A three-helix minibinder on ribosomal protein L17: variants at the interface

The surface covered by the binder on 50S ribosomal protein L17 from Candidatus Berkelbacteria, a protein of the large ribosomal subunit, is a mixed one. A helix offers acidic and basic side chains along one face, and two loops beside it add nonpolar patches and further charge. Everything said here about structure or outcome comes from computation; no binding has been measured.

Target sequence: MLPTHQKLSRKIGHRRLLVKNMLTSLFLYEKITSTKAKIKAIKPITEKLLSRIKNSDNNVNLIRYLKKYLIGKNVIDKLIEVYQPNLKNNDKFVFKYNLNTRKGDGAELAMLKINPDLVKLAEVKEEKEMSEKSSKKILKKTKNNK

Starting design, 72 residues: DRPARAKNRALMKMIRIRRLLRKKRPSPADIRRIRRLLREMRGLAKDLSPEDRRRNRKTIAVLKRMLAAAQQ

In the starting model, the binder's first helix carries most of the interface. Its Arg19 and Arg22 form salt bridges with target Glu81, and Arg19 also pairs with target Asp77. Lys7 pairs with target Glu30, while Asn8 lies against target Leu28 and Tyr29. The third helix approaches the target loop around Leu121. Each variant below is compared with the working design, meaning the best design up to that point.

The first variant combines Lys7→Thr and Ile15→Trp, both in the first helix. Lys7 holds its salt bridge with target Glu30, and Ile15 packs against target Lys78, Glu81 and Val82. Predicted binding is greatly reduced, and the working design stays as it is. The model gives no trustworthy placement for the variant, so no new contacts can be read. Losing the positive charge opposite Glu30 is a likely cost, but the two mutations cannot be separated.

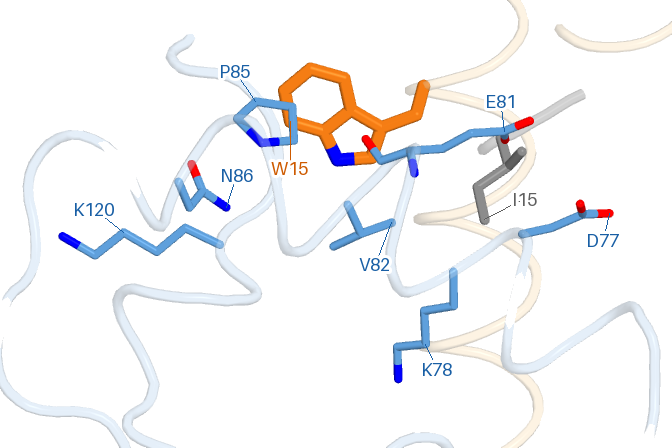
Close-up of Ile15→Trp, with the old side chain in gray, the new one in orange and target residues Asp77, Lys78, Glu81, Val82, Pro85, Asn86 and Lys120 in blue. These views use one predicted model apiece and draw its polar contacts as dashes; the text counts only contacts that most of the models share.

The next variant pairs Lys7→Ile with Arg22→Glu. Here the salt bridges at stake are those of Lys7 with target Glu30 and of Arg22 with target Glu81. The variant comes out far behind in the prediction and is not carried forward. Its placement is again too uncertain to describe. Glu22 would put a negative charge where Arg22 met an acid, so repulsion is a plausible contributor.

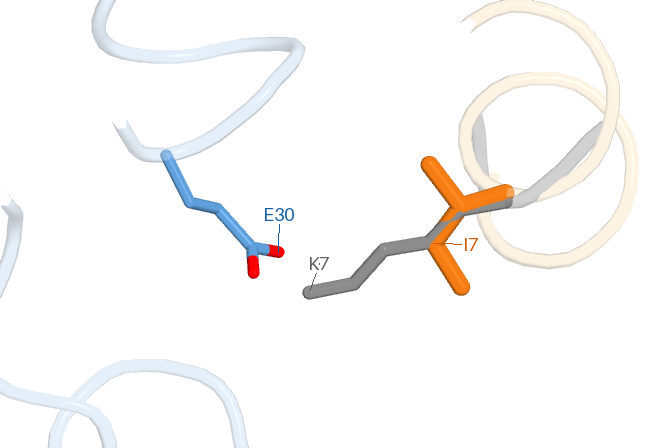
Close-up of Lys7→Ile, with the variant laid onto the earlier design's pose and target Glu30 drawn.

Thr59→Val is made alone, in the third helix, where Thr59 only grazes target Leu121. Predicted binding is essentially unchanged, and Thr59 is kept. In the model, Val59 packs on target Leu121 and Ala122, while Ile15 loses its contact with target Lys78. The nonpolar gain and the loss elsewhere may offset each other.

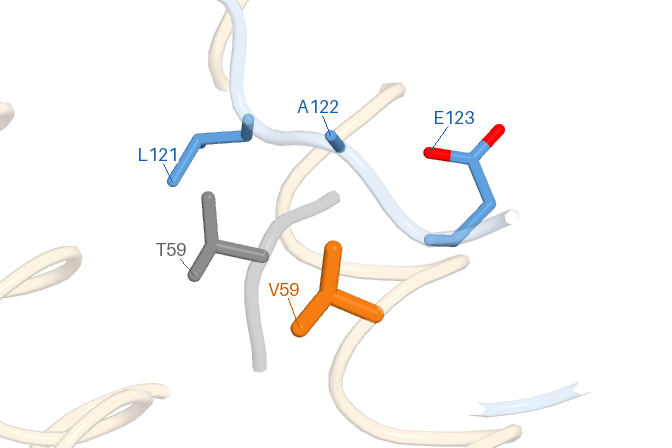
Close-up of Thr59→Val, with target Leu121, Ala122 and Glu123 drawn.

Arg18→Tyr and Val62→Glu come together in the following variant. Arg18, in the first helix, hydrogen-bonds to the backbone of target Glu81; Val62, in the third, makes slight contact with target Ala122, Val124 and Glu127. This variant is predicted to bind worse, and both residues stay. No reliable pose shows what the new side chains do. Removing a positive charge and adding a negative one near an acidic patch are both possible causes.

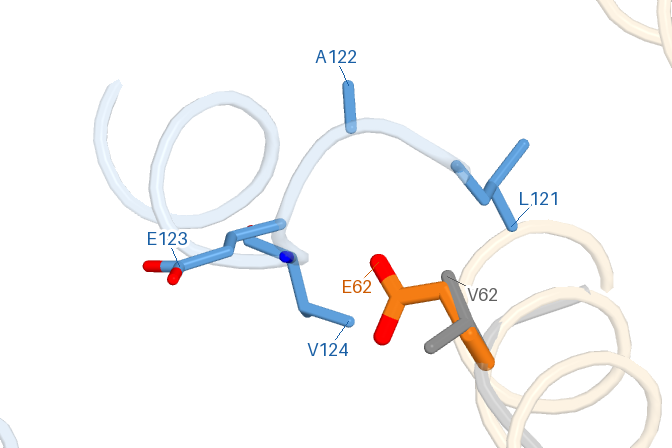
Close-up of Val62→Glu, with the variant laid onto the earlier design's pose and target Leu121, Ala122, Glu123 and Val124 drawn.

Two first-helix mutations follow, Met12→Gln and Arg19→Lys. Met12 packs on target Asn74 and Lys78, and Arg19 bridges target Asp77 and Glu81. The modelled interaction gets much stronger, and both mutations enter the working design. Gln12 now hydrogen-bonds to the backbone of target Asn74 and still packs on that residue. Lys19 keeps the salt bridge with Asp77, though it sits near the like-charged target Lys73. Arg5 gains packing on target Tyr29 and Met66 on target Met130, while Ile15 loses Lys78. The polar Gln12 probably suits this spot, but the credit is shared with Lys19.

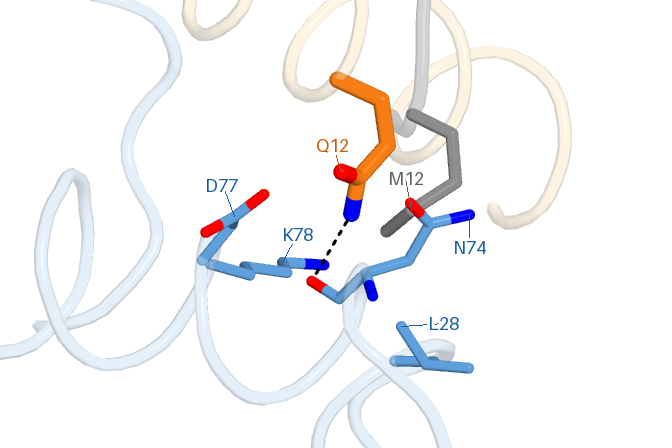
Close-up of Met12→Gln, with target Leu28, Asn74, Asp77 and Lys78 drawn.

Leu11→Tyr changes a first-helix residue that packs on target Leu121. By prediction, binding is far weaker, so Leu11 remains. Tyr11 actually touches more of the target: Lys78, Val82, Val119 and Leu121, with a hydrogen bond to the backbone of Val119. Ile15 also regains Lys78. Yet Arg5 loses Tyr29, Asn8 loses Leu28 and Gln12 loses its hydrogen bond to Asn74. The larger ring may crowd out these neighboring contacts.

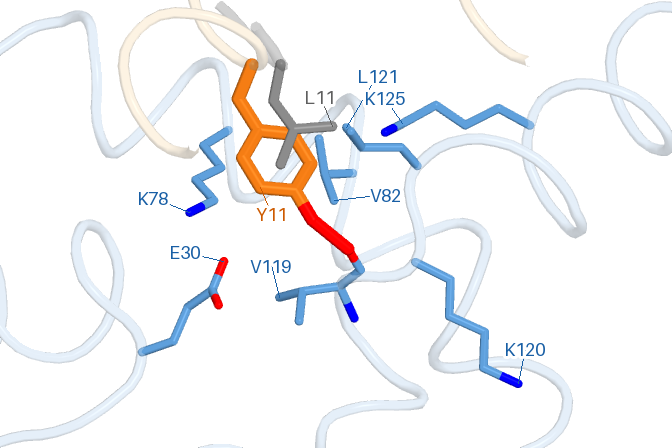
Close-up of Leu11→Tyr, with target Glu30, Lys78, Val82, Val119, Lys120, Leu121 and Lys125 drawn.

The next variant joins Lys19→Asn in the first helix to Arg65→His in the third. Lys19 holds the salt bridge with target Asp77, whereas Arg65 has no steady contact with the target. Predicted binding falls sharply, and neither mutation is kept. The binder shifts in the model: Asn19 scarcely reaches target Glu81, His65 packs on target Ser134 and Ile138, and Leu11 leaves Leu121. Ile15 and Arg18 gain contacts with Lys78 and the Glu81 backbone. Losing the charge that met Asp77 is a likely part of the cost.

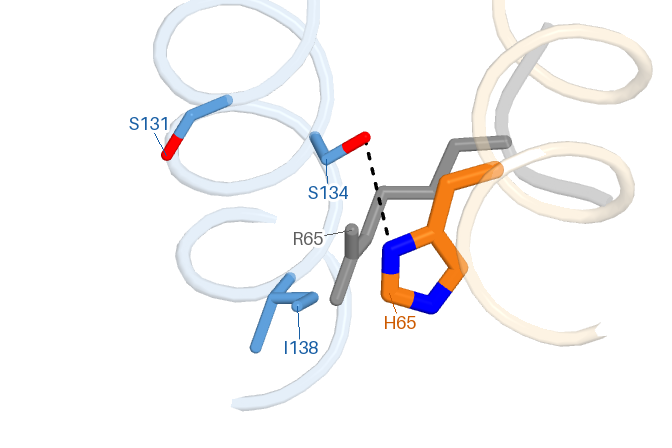
Close-up of Arg65→His, with target Ser131, Ser134 and Ile138 drawn.

Lys19→Gln is then combined with Asp52→Glu. Lys19 still pairs with target Asp77, and Asp52, in the third helix, makes only slight contact with target Leu121. The variant comes out behind in the prediction, leaving the working design in place. Gln19 replaces the salt bridge with a hydrogen bond to Asp77, and Glu52 has no lasting contact. Ile15 gains Lys78, but Arg18 loses a salt bridge with target Glu126 and Met66 loses Met130. An uncharged side chain probably answers Asp77 less well than lysine does, though Glu52 may also matter.

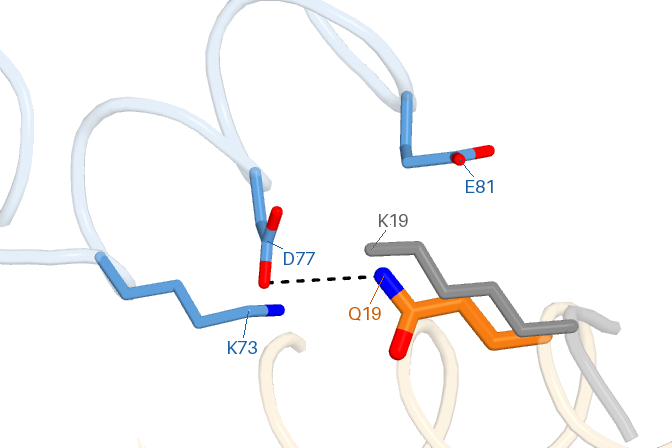
Close-up of Lys19→Gln, with target Lys73, Asp77 and Glu81 drawn.

Another pair is Leu11→Arg with Arg55→Trp. Leu11 packs on target Leu121; Arg55, in the third helix, packs on target Lys120 and Leu121 despite sharing Lys120's positive charge. Predicted binding is much weaker, and both original residues are retained. The modelled placement is too unsure to yield contacts. A charged side chain is likely a poor substitute for leucine beside Leu121, but the effect of Trp55 is not isolated.

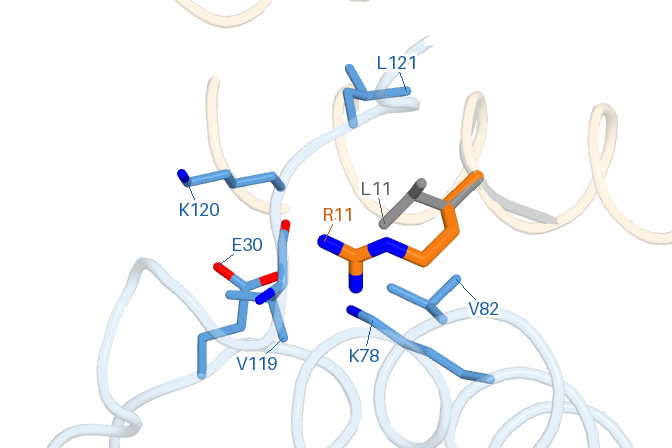
Close-up of Leu11→Arg, with the variant laid onto the earlier design's pose and target Glu30, Lys78, Val82, Val119, Lys120 and Leu121 drawn.

Arg5→Phe and Gln12→Asn both fall in the first helix. Arg5 packs on target Tyr29, and Gln12 packs on target Asn74 while hydrogen-bonding to its backbone. The variant is predicted to bind far worse and is set aside. The binder moves, and neither Phe5 nor Asn12 keeps a steady contact. Lys7 loses its packing on Glu30, Asn8 its packing on Tyr29 and Arg18 its salt bridge with Glu126. The shorter asparagine may not replace glutamine's contacts, although Phe5 could equally be responsible.

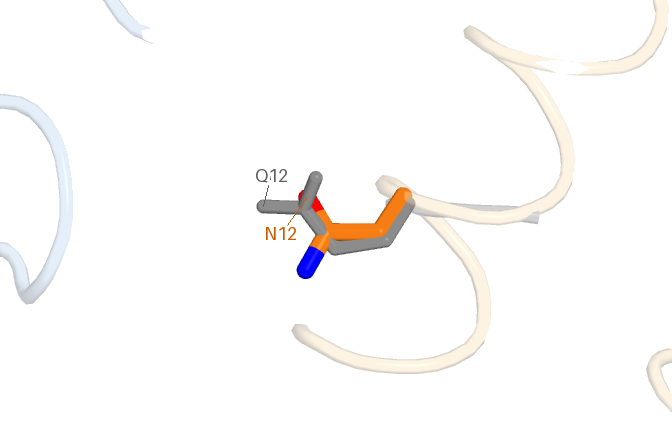
Close-up of Gln12→Asn, with the old binder laid onto the new pose and no target residue close enough to be drawn.

Leu11→Met and Ile15→Leu are tried together. Leu11 packs on target Leu121, and Ile15 on target Asp77 and Glu81. A large drop in predicted binding follows, and neither change is adopted. Leu15 keeps both of its predecessor's contacts, but Met11 packs on Lys78 instead of Leu121. The pose shifts; Ala4 gains Tyr29, while Arg5 loses it, Gln12 loses its hydrogen bond to Asn74 and Arg18 its salt bridge with Glu126. Losing the nonpolar contact at Leu121 may contribute.

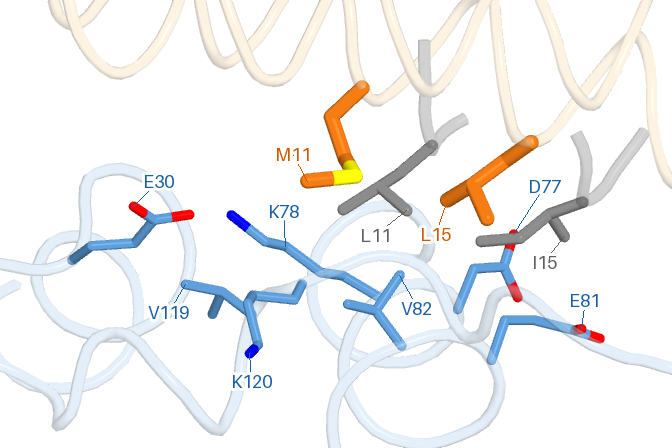
Close-up of Leu11→Met and Ile15→Leu, with target Glu30, Asp77, Lys78, Glu81, Val82, Val119 and Lys120 drawn.

In the next variant, Gln12→Trp accompanies Arg55→Glu. Gln12 contributes its hydrogen bond and packing at target Asn74, and Arg55 packs on target Lys120 and Leu121. The modelled interaction becomes far weaker, so Gln12 and Arg55 stay. Trp12 packs on target Leu28, Asn74 and Lys78, and Glu55 on Ala122, but the binder shifts. Ile15 gains Lys78 and Lys19 gains Glu81; Arg5, Asn8 and Arg18 lose Tyr29, Leu28 and Glu126 respectively. Tryptophan's bulk may be hard to accommodate here, with Glu55 a second possible cause.

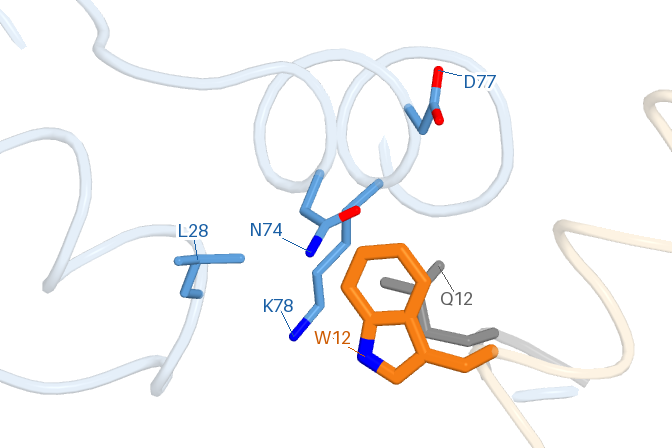
Close-up of Gln12→Trp, with target Leu28, Asn74, Asp77 and Lys78 drawn.

Leu11→Thr stands alone, replacing the leucine that packs on target Leu121. This mutation is predicted to weaken binding, and Leu11 is kept. Thr11 packs on target Lys78 rather than Leu121, and Ile15 also gains Lys78. The more polar side chain probably serves the nonpolar contact less well.

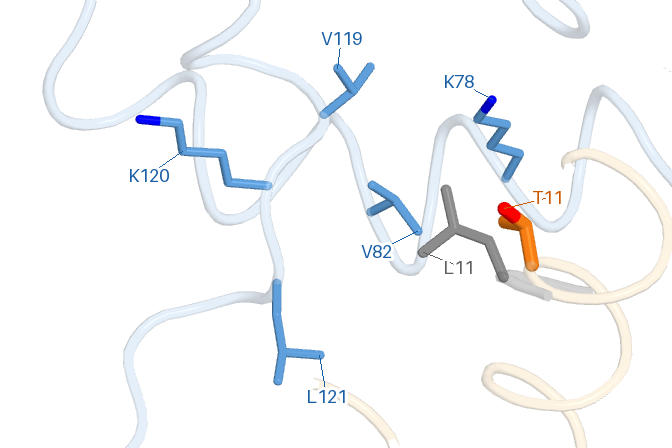
Close-up of Leu11→Thr, with target Lys78, Val82, Val119, Lys120 and Leu121 drawn.

Ala45→Gly lies in the second helix, where Ala45 has no steady contact with the target. The prediction shows no meaningful change, and alanine remains. Gly45 makes no steady contact either, which fits a position that has little direct part in the interface.

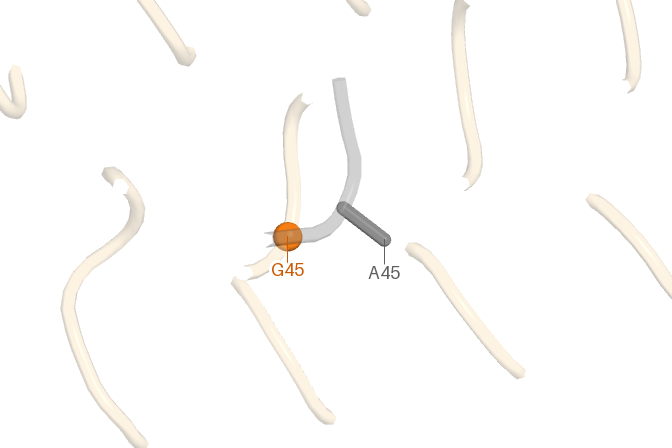
Close-up of Ala45→Gly, with no target residue close enough to be drawn.

Leu11→Ile again changes the residue packed on target Leu121, this time to another nonpolar side chain of the same size. It is predicted to bind better, and Ile11 joins the working design. Ile11 keeps Leu121 and adds packing on target Lys78, while Met66 loses Met130. Keeping the nonpolar character while reaching both target residues is a plausible reason for the gain.

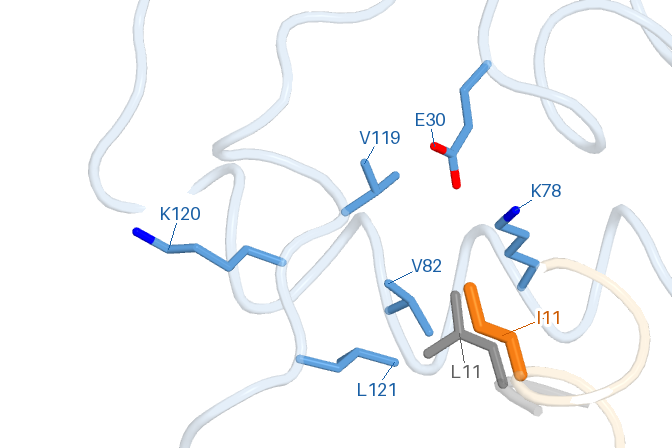
Close-up of Leu11→Ile, with target Glu30, Lys78, Val82, Val119, Lys120 and Leu121 drawn.

Ile11→Phe enlarges that same side chain, which now packs on target Lys78 and Leu121. Predicted binding is reduced, and Ile11 stays. Phe11 touches Lys78, Val82, Val119, Lys120 and Leu121, and Arg18 gains a salt bridge with Glu81. These added contacts do not explain the loss; excess bulk is one possibility, as with Tyr11.

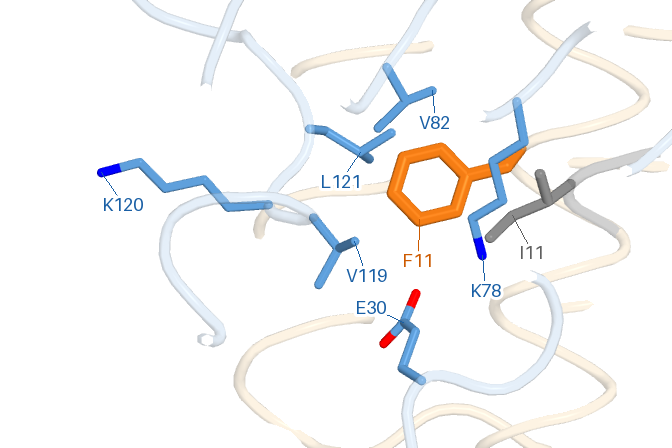
Close-up of Ile11→Phe, with target Glu30, Lys78, Val82, Val119, Lys120 and Leu121 drawn.

Arg5→Ala and Arg22→Glu form another first-helix pair. Arg5 packs on target Tyr29, and Arg22 holds a salt bridge with target Glu81. The variant falls far behind in the prediction, and both arginines remain. The pose shifts, leaving Ala5 with only a slight touch on Tyr29 and Glu22 with no steady contact. Repulsion between Glu22 and the acidic surface is a likely factor, though Ala5 also removes contact.

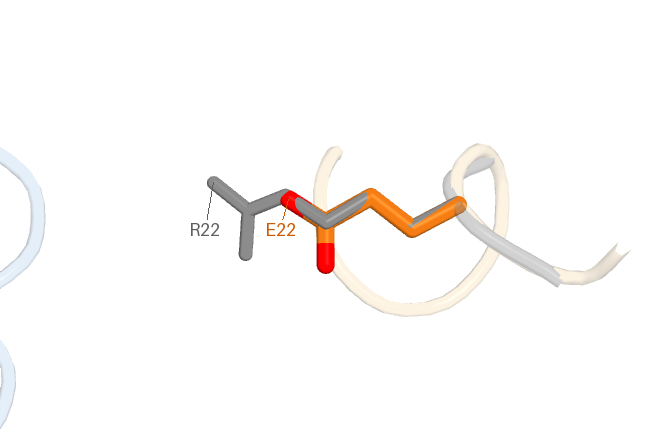
Close-up of Arg22→Glu, with the old binder laid onto the new pose and no target residue close enough to be drawn.

Thr59→Val returns, now with Met66→Arg, also in the third helix. In the current model Thr59 hydrogen-bonds to the backbone of target Leu121, and Met66 has no steady contact. Predicted binding is improved, and both mutations are carried forward. Val59 packs on target Leu121, Ala122 and Glu123, and Arg66 forms a salt bridge with Glu123. Asn8 gains a hydrogen bond to Lys78, Ala10 packing on Leu121 and Arg18 a hydrogen bond to the Glu81 backbone. The new opposite-charge pair probably helps, but Arg66 was not tested alone.

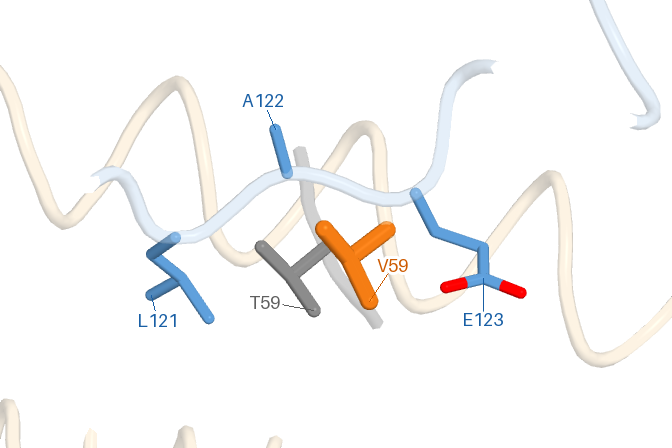
Close-up of Thr59→Val, with target Leu121, Ala122 and Glu123 drawn.

The working design at this point is the best overall, and its predicted binding is far stronger than that of the starting design. It carries Leu11→Ile, Met12→Gln, Arg19→Lys, Thr59→Val and Met66→Arg.

Final design: DRPARAKNRAIQKMIRIRKLLRKKRPSPADIRRIRRLLREMRGLAKDLSPEDRRRNRKVIAVLKRRLAAAQQ

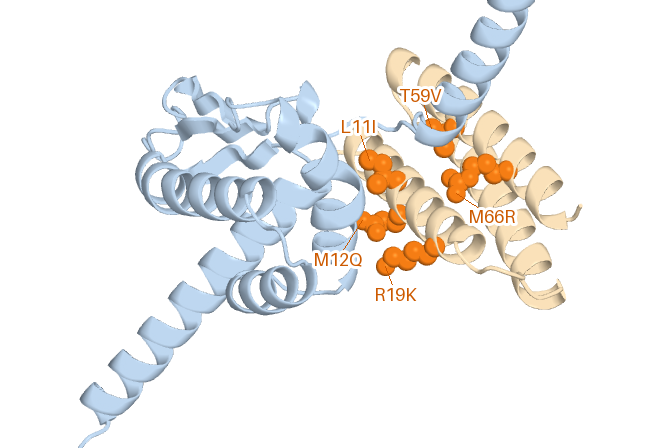
The whole final complex, with the target in pale blue, the binder in pale orange and the side chains that differ from the start shown as orange spheres.

What this target wants, as far as the predictions go, is a first helix that matches charge at its edges and stays compact and nonpolar at position 11. There, isoleucine is favored over leucine, while threonine, tyrosine and phenylalanine each fare worse alone; more contacts do not guarantee a better prediction. At position 12, the predictions favor glutamine beside target Asn74, with asparagine and tryptophan both behind in paired variants. Position 19 seems to need a positive charge facing target Asp77, since asparagine and glutamine also fall behind, again in pairs; whether lysine itself improves on arginine is unresolved.

Keeping Lys7 opposite target Glu30 and Arg22 opposite target Glu81 is the cautious choice, because every variant that removes either charge does much worse in the prediction, although always with a second mutation. Arg18 likewise sits among acids in the final model, contacting target Glu81 and Glu123. On the third helix, a nonpolar residue at 59 suits the loop at Leu121 and Ala122, and a positive one at 66 suits Glu123. That advice is for the pair, since valine at 59 alone made no difference in the starting design. The features to avoid are acidic side chains facing Glu81, bulky rings at position 11, and the loss of positive charge where the target is acidic.